Engineer: This site mixes exposed hydrophobic side chains with charged groups and open loop backbone, so a binder has to cover greasy surface without stranding polar atoms. The target is a rhodanese domain-containing protein from Paracoccaceae, and the binder is a 63-residue minibinder.

Target sequence: MMVDQKASFVKDVTEVAAASKLGDYEIIDARSPGRFRGEEDEPREGLRKGHIPNSKNVFFKSLLNDDQTFKNISELKQIFHSAGIDMSKPAITTCGSGVTAAVLNLGLELIGKTDHSLYDGSWTEWGMSPILPIATGDKK

Starting binder: QSKVDRRLNRSARAFVRAVLEADEEERQGLPPMSESERRARFRREERRIIRRVRRERAREAAQ

The predicted pose of the binder on its target:
């Protein structure tokens, strides 16, 4: 059974919800660890704290040197490896508002992982939903 | 890190700076562009950089 999976660089909420349930993608959250774990306040009223179930956290600033260049390839690989990212799975990156996840996509591209896409609705969309599941702390 | 990788890292720096500035503006509460228009702009720039990375790496592999 074939769904037209042609080269969308952007995933919508339905695709991400399926990926979260099936575990067929690495969903990588670019937000700070405190926001990921649900330990920091979200400024928008009604925005729940936490992360997409089965997602993993790589803070986008951790990929960068102080001069705003990317760290070297060996360092980048270690960061993704330490976060538990399975490189054999395609990646969906996400963040707060659909912008900072692009830094993760560039980092993945630099280390040779080209099968990445971006959930541009990100936490602003997911966390405002009354029905989508959330996880907190280090839980999947 | 190869000579091509260093050049690509430098060429992405302007984009990274723009992302960092956008992130800071949101934390400061400054009025942003439309969320949809803002995301589309950053996505177009991301795609352009990725295409450049892939072209430069293809050239390197052919040498």
């Amino acid at each position: 059974m074939m769904v037209d999976q042609k080269a969308s660089f952007v995933k919508d909420v339905t695709e991400v919800a399926a990926a979260s349930k099936l575990g067929d993608y690495e969903i990588i959250d670019a937000r700070s660890p405190g926001r990921f774990r649900g330990e920091e306040d979200e400024p928008r009223e009604g925005l729940r704290k936490g992360h997409i179930p089965n997602s993993k956290n790589v803070f986008f600033k951790s990929l960068l040197n102080d001069d705003q260049t990317f760290k070297n390839i060996s360092e980048l690989k270690q960061i993704f490896h330490s976060a538990g990212i399975d490189m054999s799975k395609p990646a969906i990156t996400t963040c707060g508002s659909g912008v900072t996840a692009a830094v993760l996509n560039l980092g993945l591209e630099l280390i040779g992982k080209t099968d990445h896409s971006l959930y541009d609705g990100s936490w602003t969309e997911w966390g405002m939903s009354p029905i989508l599941p959330i996880a907190t702390g280090d839980k999947k | 890190q190869s000579k091509v990788d260093r050049r690509l890292n430098r060429s992405a720096r302007a984009f990274v700076r723009a992302v960092l500035e956008a992130d800071e503006e949101e934390r400061q509460g400054l009025p942003p562009m439309s969320e949809s228009e803002r995301r589309a702009r950053f996505r177009r720039e991301e795609r352009r950089i990725i295409r450049r990375v892939r072209r430069e790496r293809a050239r390197e592999a052919a040498q």

Analyst: Two binder helices meet that surface. Every structure and effect described here comes from a computed prediction of the interface, and none is measured.

Engineer: Do the binder swaps L20R and R47D give the target a stronger partner than the starting design?

Analyst: No, the prediction is an equivalent one. On the first helix, Arg20 trades packing against target Leu64 for a hydrogen bond to target Gln68, but sits near the target's like-charged Lys61. On the second, Asp47 leaves target Phe9 for nearby backbone. Gains and losses may cancel, and the start remains the working design.

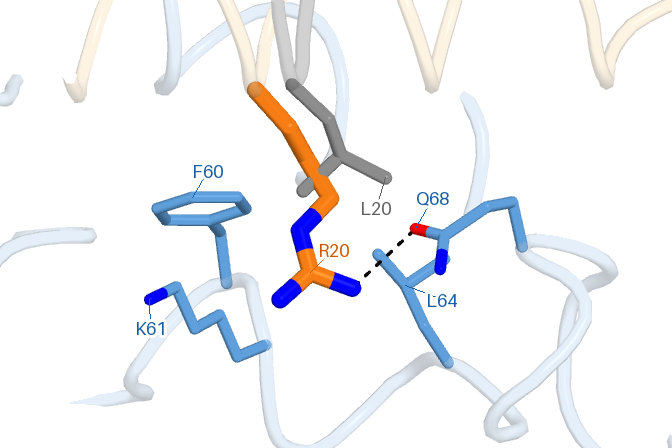
L20R beside target Phe60, Lys61, Leu64 and Gln68, with the old side chain gray, the new one orange and target residues blue. Dashes in these pictures mark polar contacts in a single prediction; the description keeps to bonds found in a majority of the models.

Engineer: Would F15E, R39L and F42W strengthen the binder's grip?

Analyst: No, the predicted grip is far weaker. Previously, binder Phe15 lay against target Ala102 and Leu106, binder Phe42 covered target Val99, and binder Arg39 paired with target Asp120. The mutant cannot be placed reliably, so a penalty for burying charge at position 15 is only a guess.

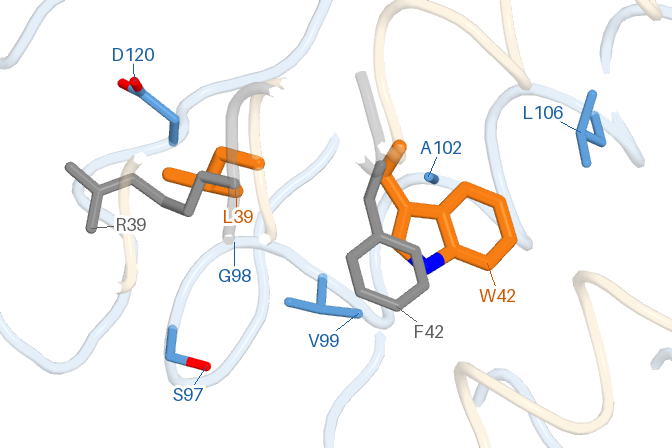
R39L and F42W with target Val99, Ala102, Leu106 and Asp120.

Engineer: Do V19Y, E35I and R47A improve or worsen binding?

Analyst: They worsen predicted binding sharply. Binder Tyr19 keeps target Val99 and Thr100 but loses Val103, perhaps because the ring is too bulky. Position 35 also loses its salt bridge to target Arg44, and position 47 lets go of target Phe9.

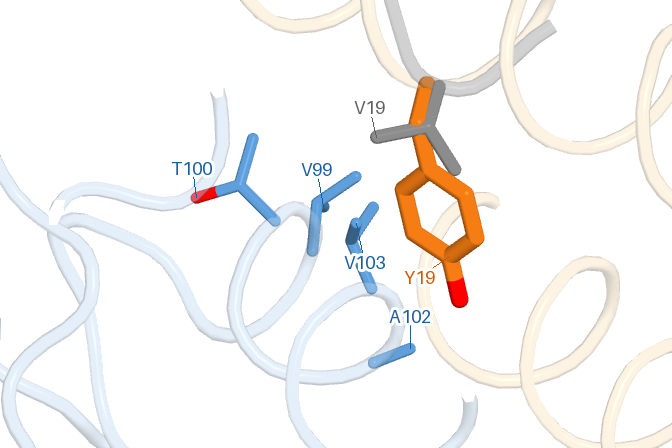
V19Y among target Val99, Thr100, Ala102 and Val103.

Engineer: Do V19A, R39N and I50R make a stronger partner?

Analyst: No, a comparable one in the prediction. Binder Ala19 only grazes the target, Asn39 gives up the bridge to target Asp120, and Arg50 lies along target Phe9 and Glu109. A new salt bridge from binder Asp23 to target Lys61 may compensate.

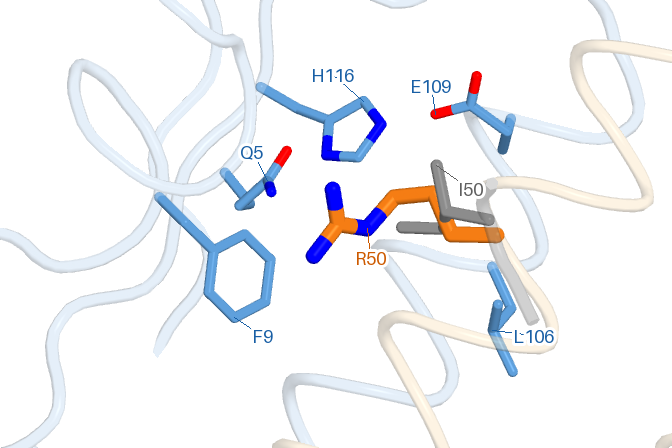
I50R near target Phe9, Leu106 and Glu109.

Engineer: Would R38N and R54L tighten the grip?

Analyst: No, the modelled grip weakens greatly. Binder Arg54 forms a salt bridge with target Glu109 and a hydrogen bond to the target's Thr114 backbone, and leucine can make neither. That seems the likelier cause, since position 38 has little contact either way.

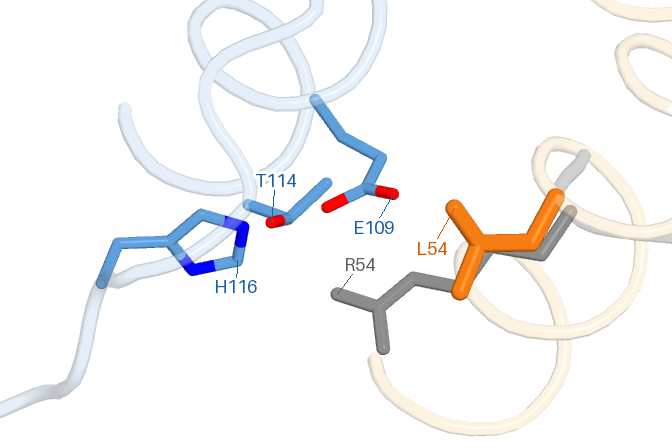
R54L beside target Glu109, Thr114 and His116.

Engineer: Is binding better or worse with D5Q and R39K?

Analyst: Better, by the prediction. Where binder Asp5 only brushes target Ile73, the longer, neutral Gln5 hydrogen-bonds to the target backbone at Phe70 and Lys71 and rests on Leu110. Binder Lys39 replaces arginine's salt bridge with bonds to the target's Ser97 and Asp120 backbone. Both may suit exposed carbonyls, and both enter the working design.

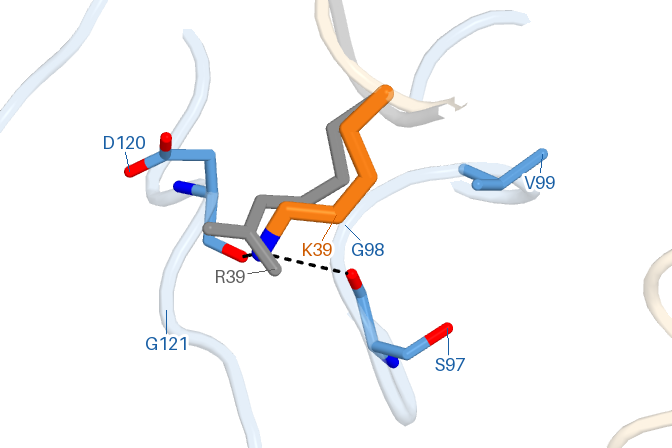
R39K with target Ser97, Gly98 and Asp120.

Engineer: Do E26R and R43K offer a stronger partner than that design?

Analyst: No, a far weaker one is predicted. Binder Glu26 pairs with target Arg35 and hydrogen-bonds to target Ser97, whereas arginine loses both links and brings like charges together. Binder Lys43 retains the bridge to target Asp120, which casts suspicion on the charge reversal.

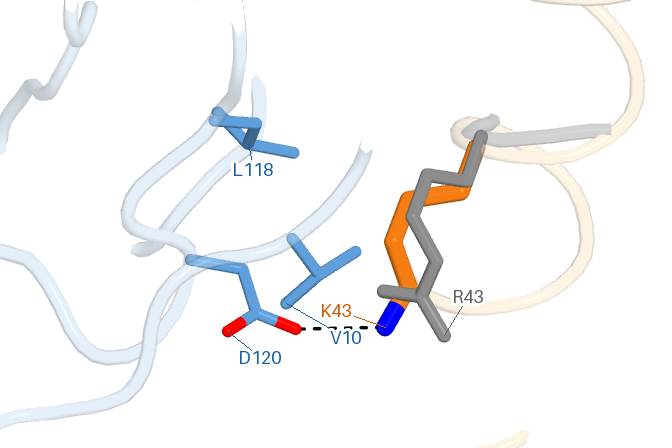
R43K near target Val10, Leu118 and Asp120.

Engineer: Would A12S, A22F and E35R strengthen the hold?

Analyst: Yes, predicted binding strengthens, and all three join the working design. Binder Phe22 covers target Val99, which alanine scarcely reaches, plausibly burying more hydrophobic surface. Binder Ser12 makes only light contact, and binder Arg35 sits near target Arg44, a like-charge pairing that does not explain a gain.

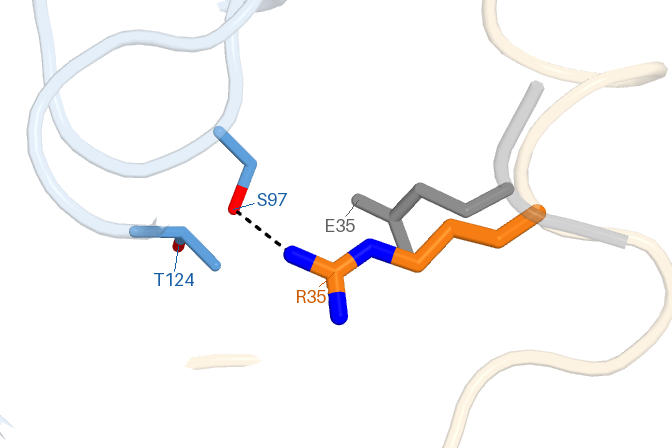
E35R with target Ser97 and Thr124.

Engineer: Do S36A and F42I help or hurt binding?

Analyst: They hurt it in the prediction. Position 36 has no lasting contact before or after. Binder Ile42 still meets target Val99, but a branched side chain may fill that space less well than a flat ring.

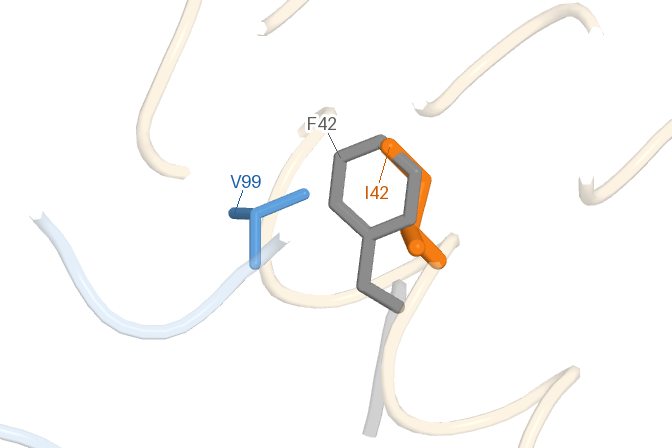
F42I against target Val99.

Engineer: Does the mutant with R17E, P32E and R52A make a stronger partner?

Analyst: No, it is computed to be equivalent and is not kept. Glu32, in the binder's loop, gains a salt bridge to target Arg44, while binder Asp23 loses one to target Lys61. Position 17 still skims target Gln68, and position 52 stays out of contact.

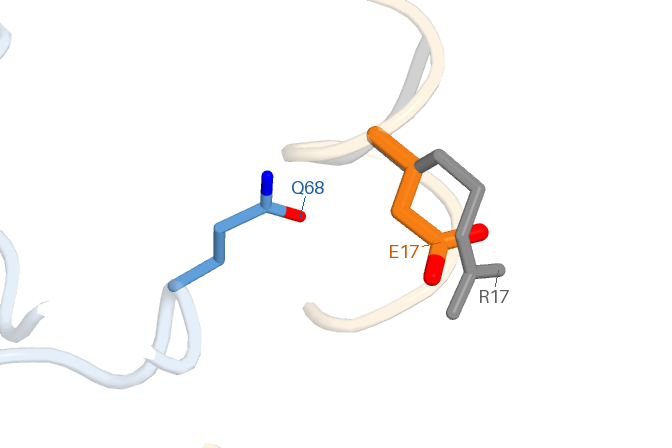
R17E beside target Gln68.

Engineer: Would V16I, R17E and E45G firm up the grip?

Analyst: No, predicted binding stays roughly level, so the working design stands. Binder Ile16 keeps target Phe70 and exchanges Leu64 for Val103, apparently an even hydrophobic trade. The other two positions have little or no contact.

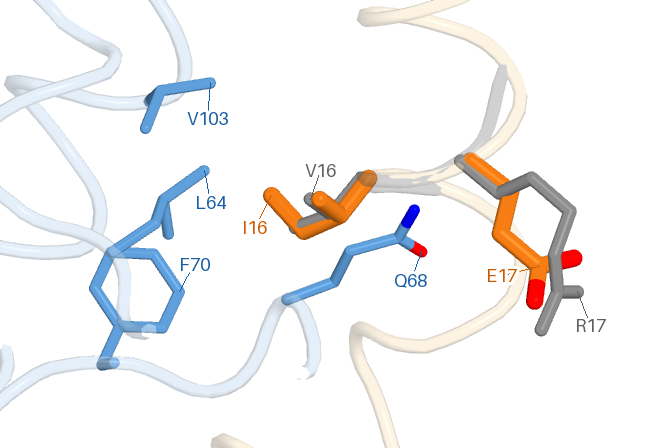
V16I and R17E with target Leu64, Gln68, Phe70 and Val103.

Engineer: Do Q5K, F15Y and E46Q improve or worsen binding?

Analyst: They worsen it greatly, as modelled. Binder Lys5 loses the backbone bond to target Lys71, the more polar Tyr15 loses target Ala102, and Gln46 bonds to the target's Ala102 backbone instead of Asn105. Any of these could contribute.

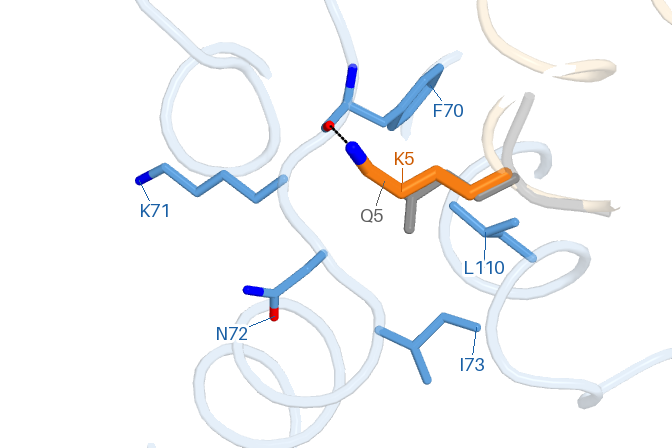
Q5K near target Phe70, Lys71, Asn72 and Leu110.

Engineer: Do L8E, F15L and I50S give the target a stronger partner?

Analyst: No, a much weaker one is expected. Binder Leu8, Phe15 and Ile50 all press against target Leu106, and Leu8 also covers target Phe70 and Leu110. Their charged or smaller replacements surrender most of that contact, probably leaving the hydrophobic patch poorly covered.

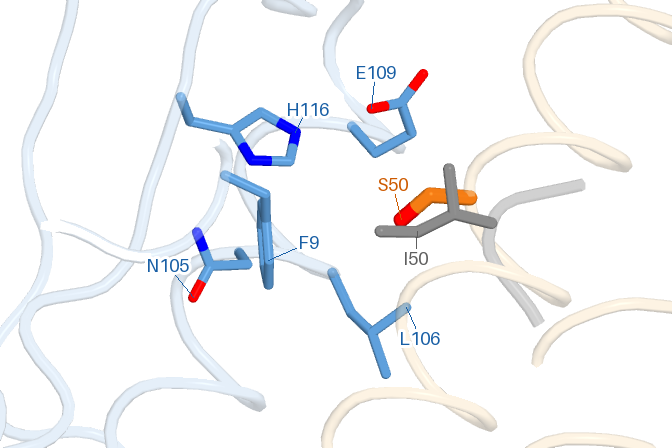
I50S beside target Phe9, Leu106 and Glu109.

Engineer: Would E26K, K39E and F42W strengthen the grip?

Analyst: No, the predicted grip is far weaker, and the binder shifts position. Its Glu39 loses target Ser97 and Asp120, possibly repelled by the aspartate. Its Trp42 moves from target Val99 to Ala102, and its Lys26 reaches the target's Ser97 backbone. Binder Gln5 also loses both backbone bonds.

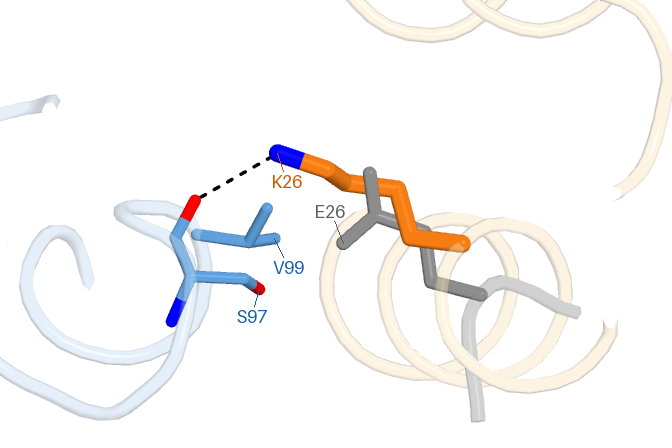
E26K near target Ser97 and Val99, with the old binder laid onto the new pose.

Engineer: Which way do Q5M, E26A and R47M move binding?

Analyst: Steeply downward, in the prediction. Binder Met5 lies against target Asn72, Ile73 and Leu110 but cannot donate glutamine's hydrogen bonds. Binder Ala26 loses target Ser97, while Met47 keeps contact with target Phe9. The missing polar links are a plausible cause.

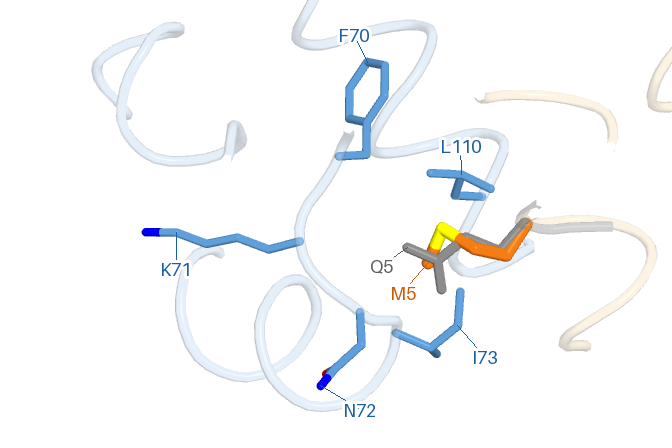
Q5M among target Phe70, Lys71, Asn72, Ile73 and Leu110.

Engineer: Do R17I, L20A and E46Q produce a stronger partner?

Analyst: No, the computed partner is weaker. Binder Ala20 appears too short for leucine's contacts with target Phe60, Lys61 and Gln68, and binder Gln46 loses the bond to target Asn105. Ile17 gains packing against target Gln68, evidently too little to compensate.

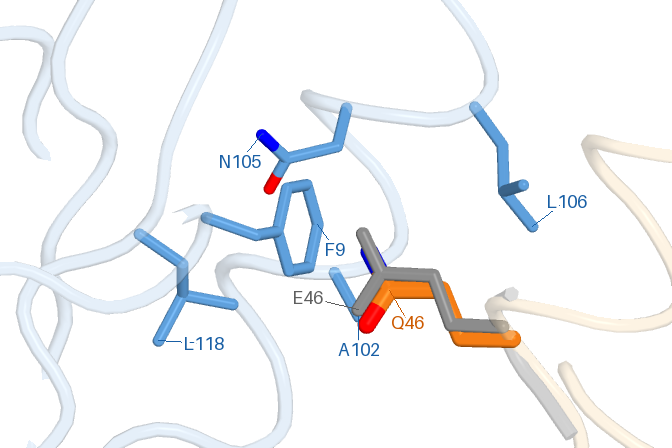
E46Q with target Phe9, Ala102 and Asn105.

Engineer: Would V16I with F42I tighten the hold?

Analyst: No, it loosens the predicted hold. Binder Ile16 adds target Val103 and Ile42 stays on target Val99, but binder Leu8 loses target Leu106 and binder Asp23 its salt bridge. Both losses also occur in the other F42I mutant, while V16I appears in a neutral one, so F42I is the likelier cause.

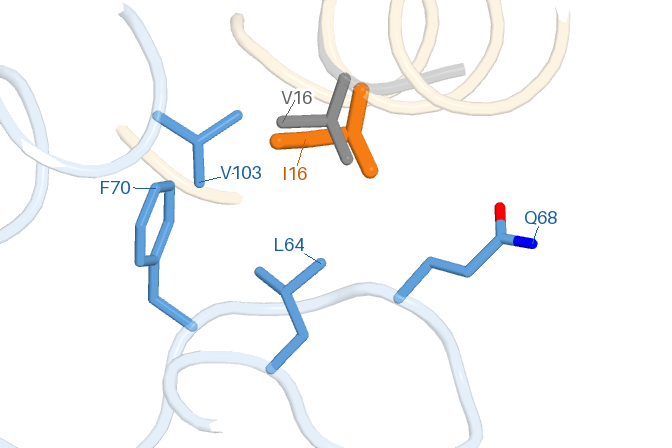
V16I beside target Leu64, Gln68, Phe70 and Val103.

Engineer: Do Q5F, V19I and E46N improve or worsen binding?

Analyst: They worsen predicted binding by a wide margin. Binder Phe5 cannot bond to the target backbone, and its bulk may be why binder Leu8 loses its packing. The shorter Asn46 loses target Phe9 and Asn105, while binder Ile19 keeps valine's contacts.

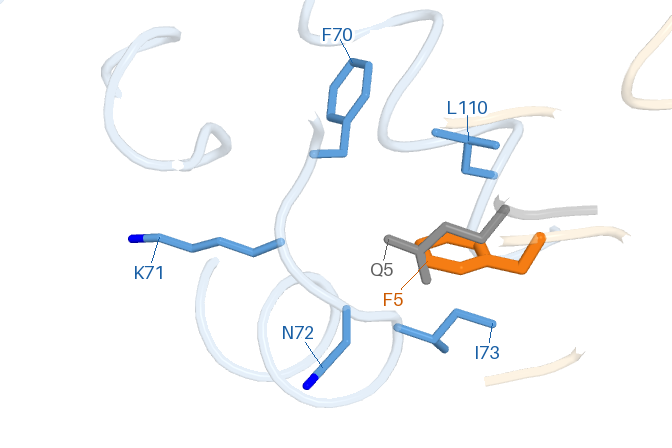
Q5F near target Phe70, Lys71, Asn72, Ile73 and Leu110.

Engineer: Which design comes out best overall?

Analyst: The working design with D5Q, A12S, A22F, E35R and R39K. It is predicted to bind far better than the start, with a confidently modelled interface.

Final sequence: QSKVQRRLNRSSRAFVRAVLEFDEEERQGLPPMSRSERKARFRREERRIIRRVRRERAREAAQ

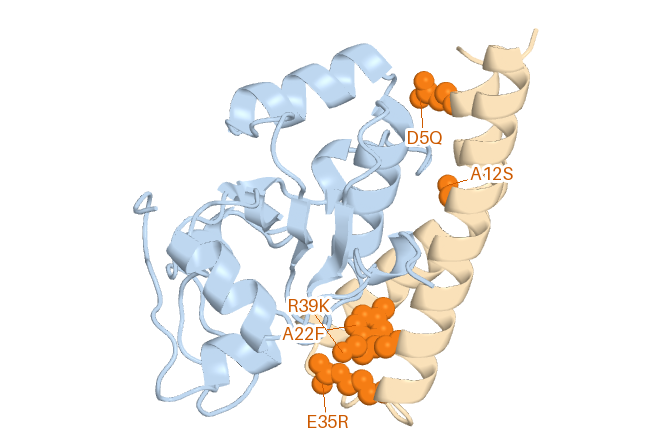
The whole final complex, with the target pale blue, the binder pale orange and side chains that differ from the start as orange spheres.

Engineer: What does this target want from a binder?

Analyst: Because the swaps come in groups, single-position preferences are inferences. The predictions favor a hydrophobic face, with binder Leu8, Phe15, Val16 and Ile50 over the target's Phe70 and Leu106 patch, and binder Leu20 against target Phe60. Around target Val99, they favor phenylalanines at binder positions 22 and 42 and a small side chain at 19.

At the edges, they favor matched polar groups: binder Gln5 for the target's Phe70 and Lys71 backbone, Glu26 for target Ser97, Lys39 for target Ser97 and Asp120, Glu46 for target Asn105, and Arg54 for target Glu109 and Thr114.

They disfavor mutants that reverse the charge at binder position 26 or 39, put hydrophobic side chains at 5 or 54, place acids at 8 or 15, enlarge 19, or replace Phe15, Phe42 or Glu46. An extra salt bridge at the rim does not guarantee better predicted binding.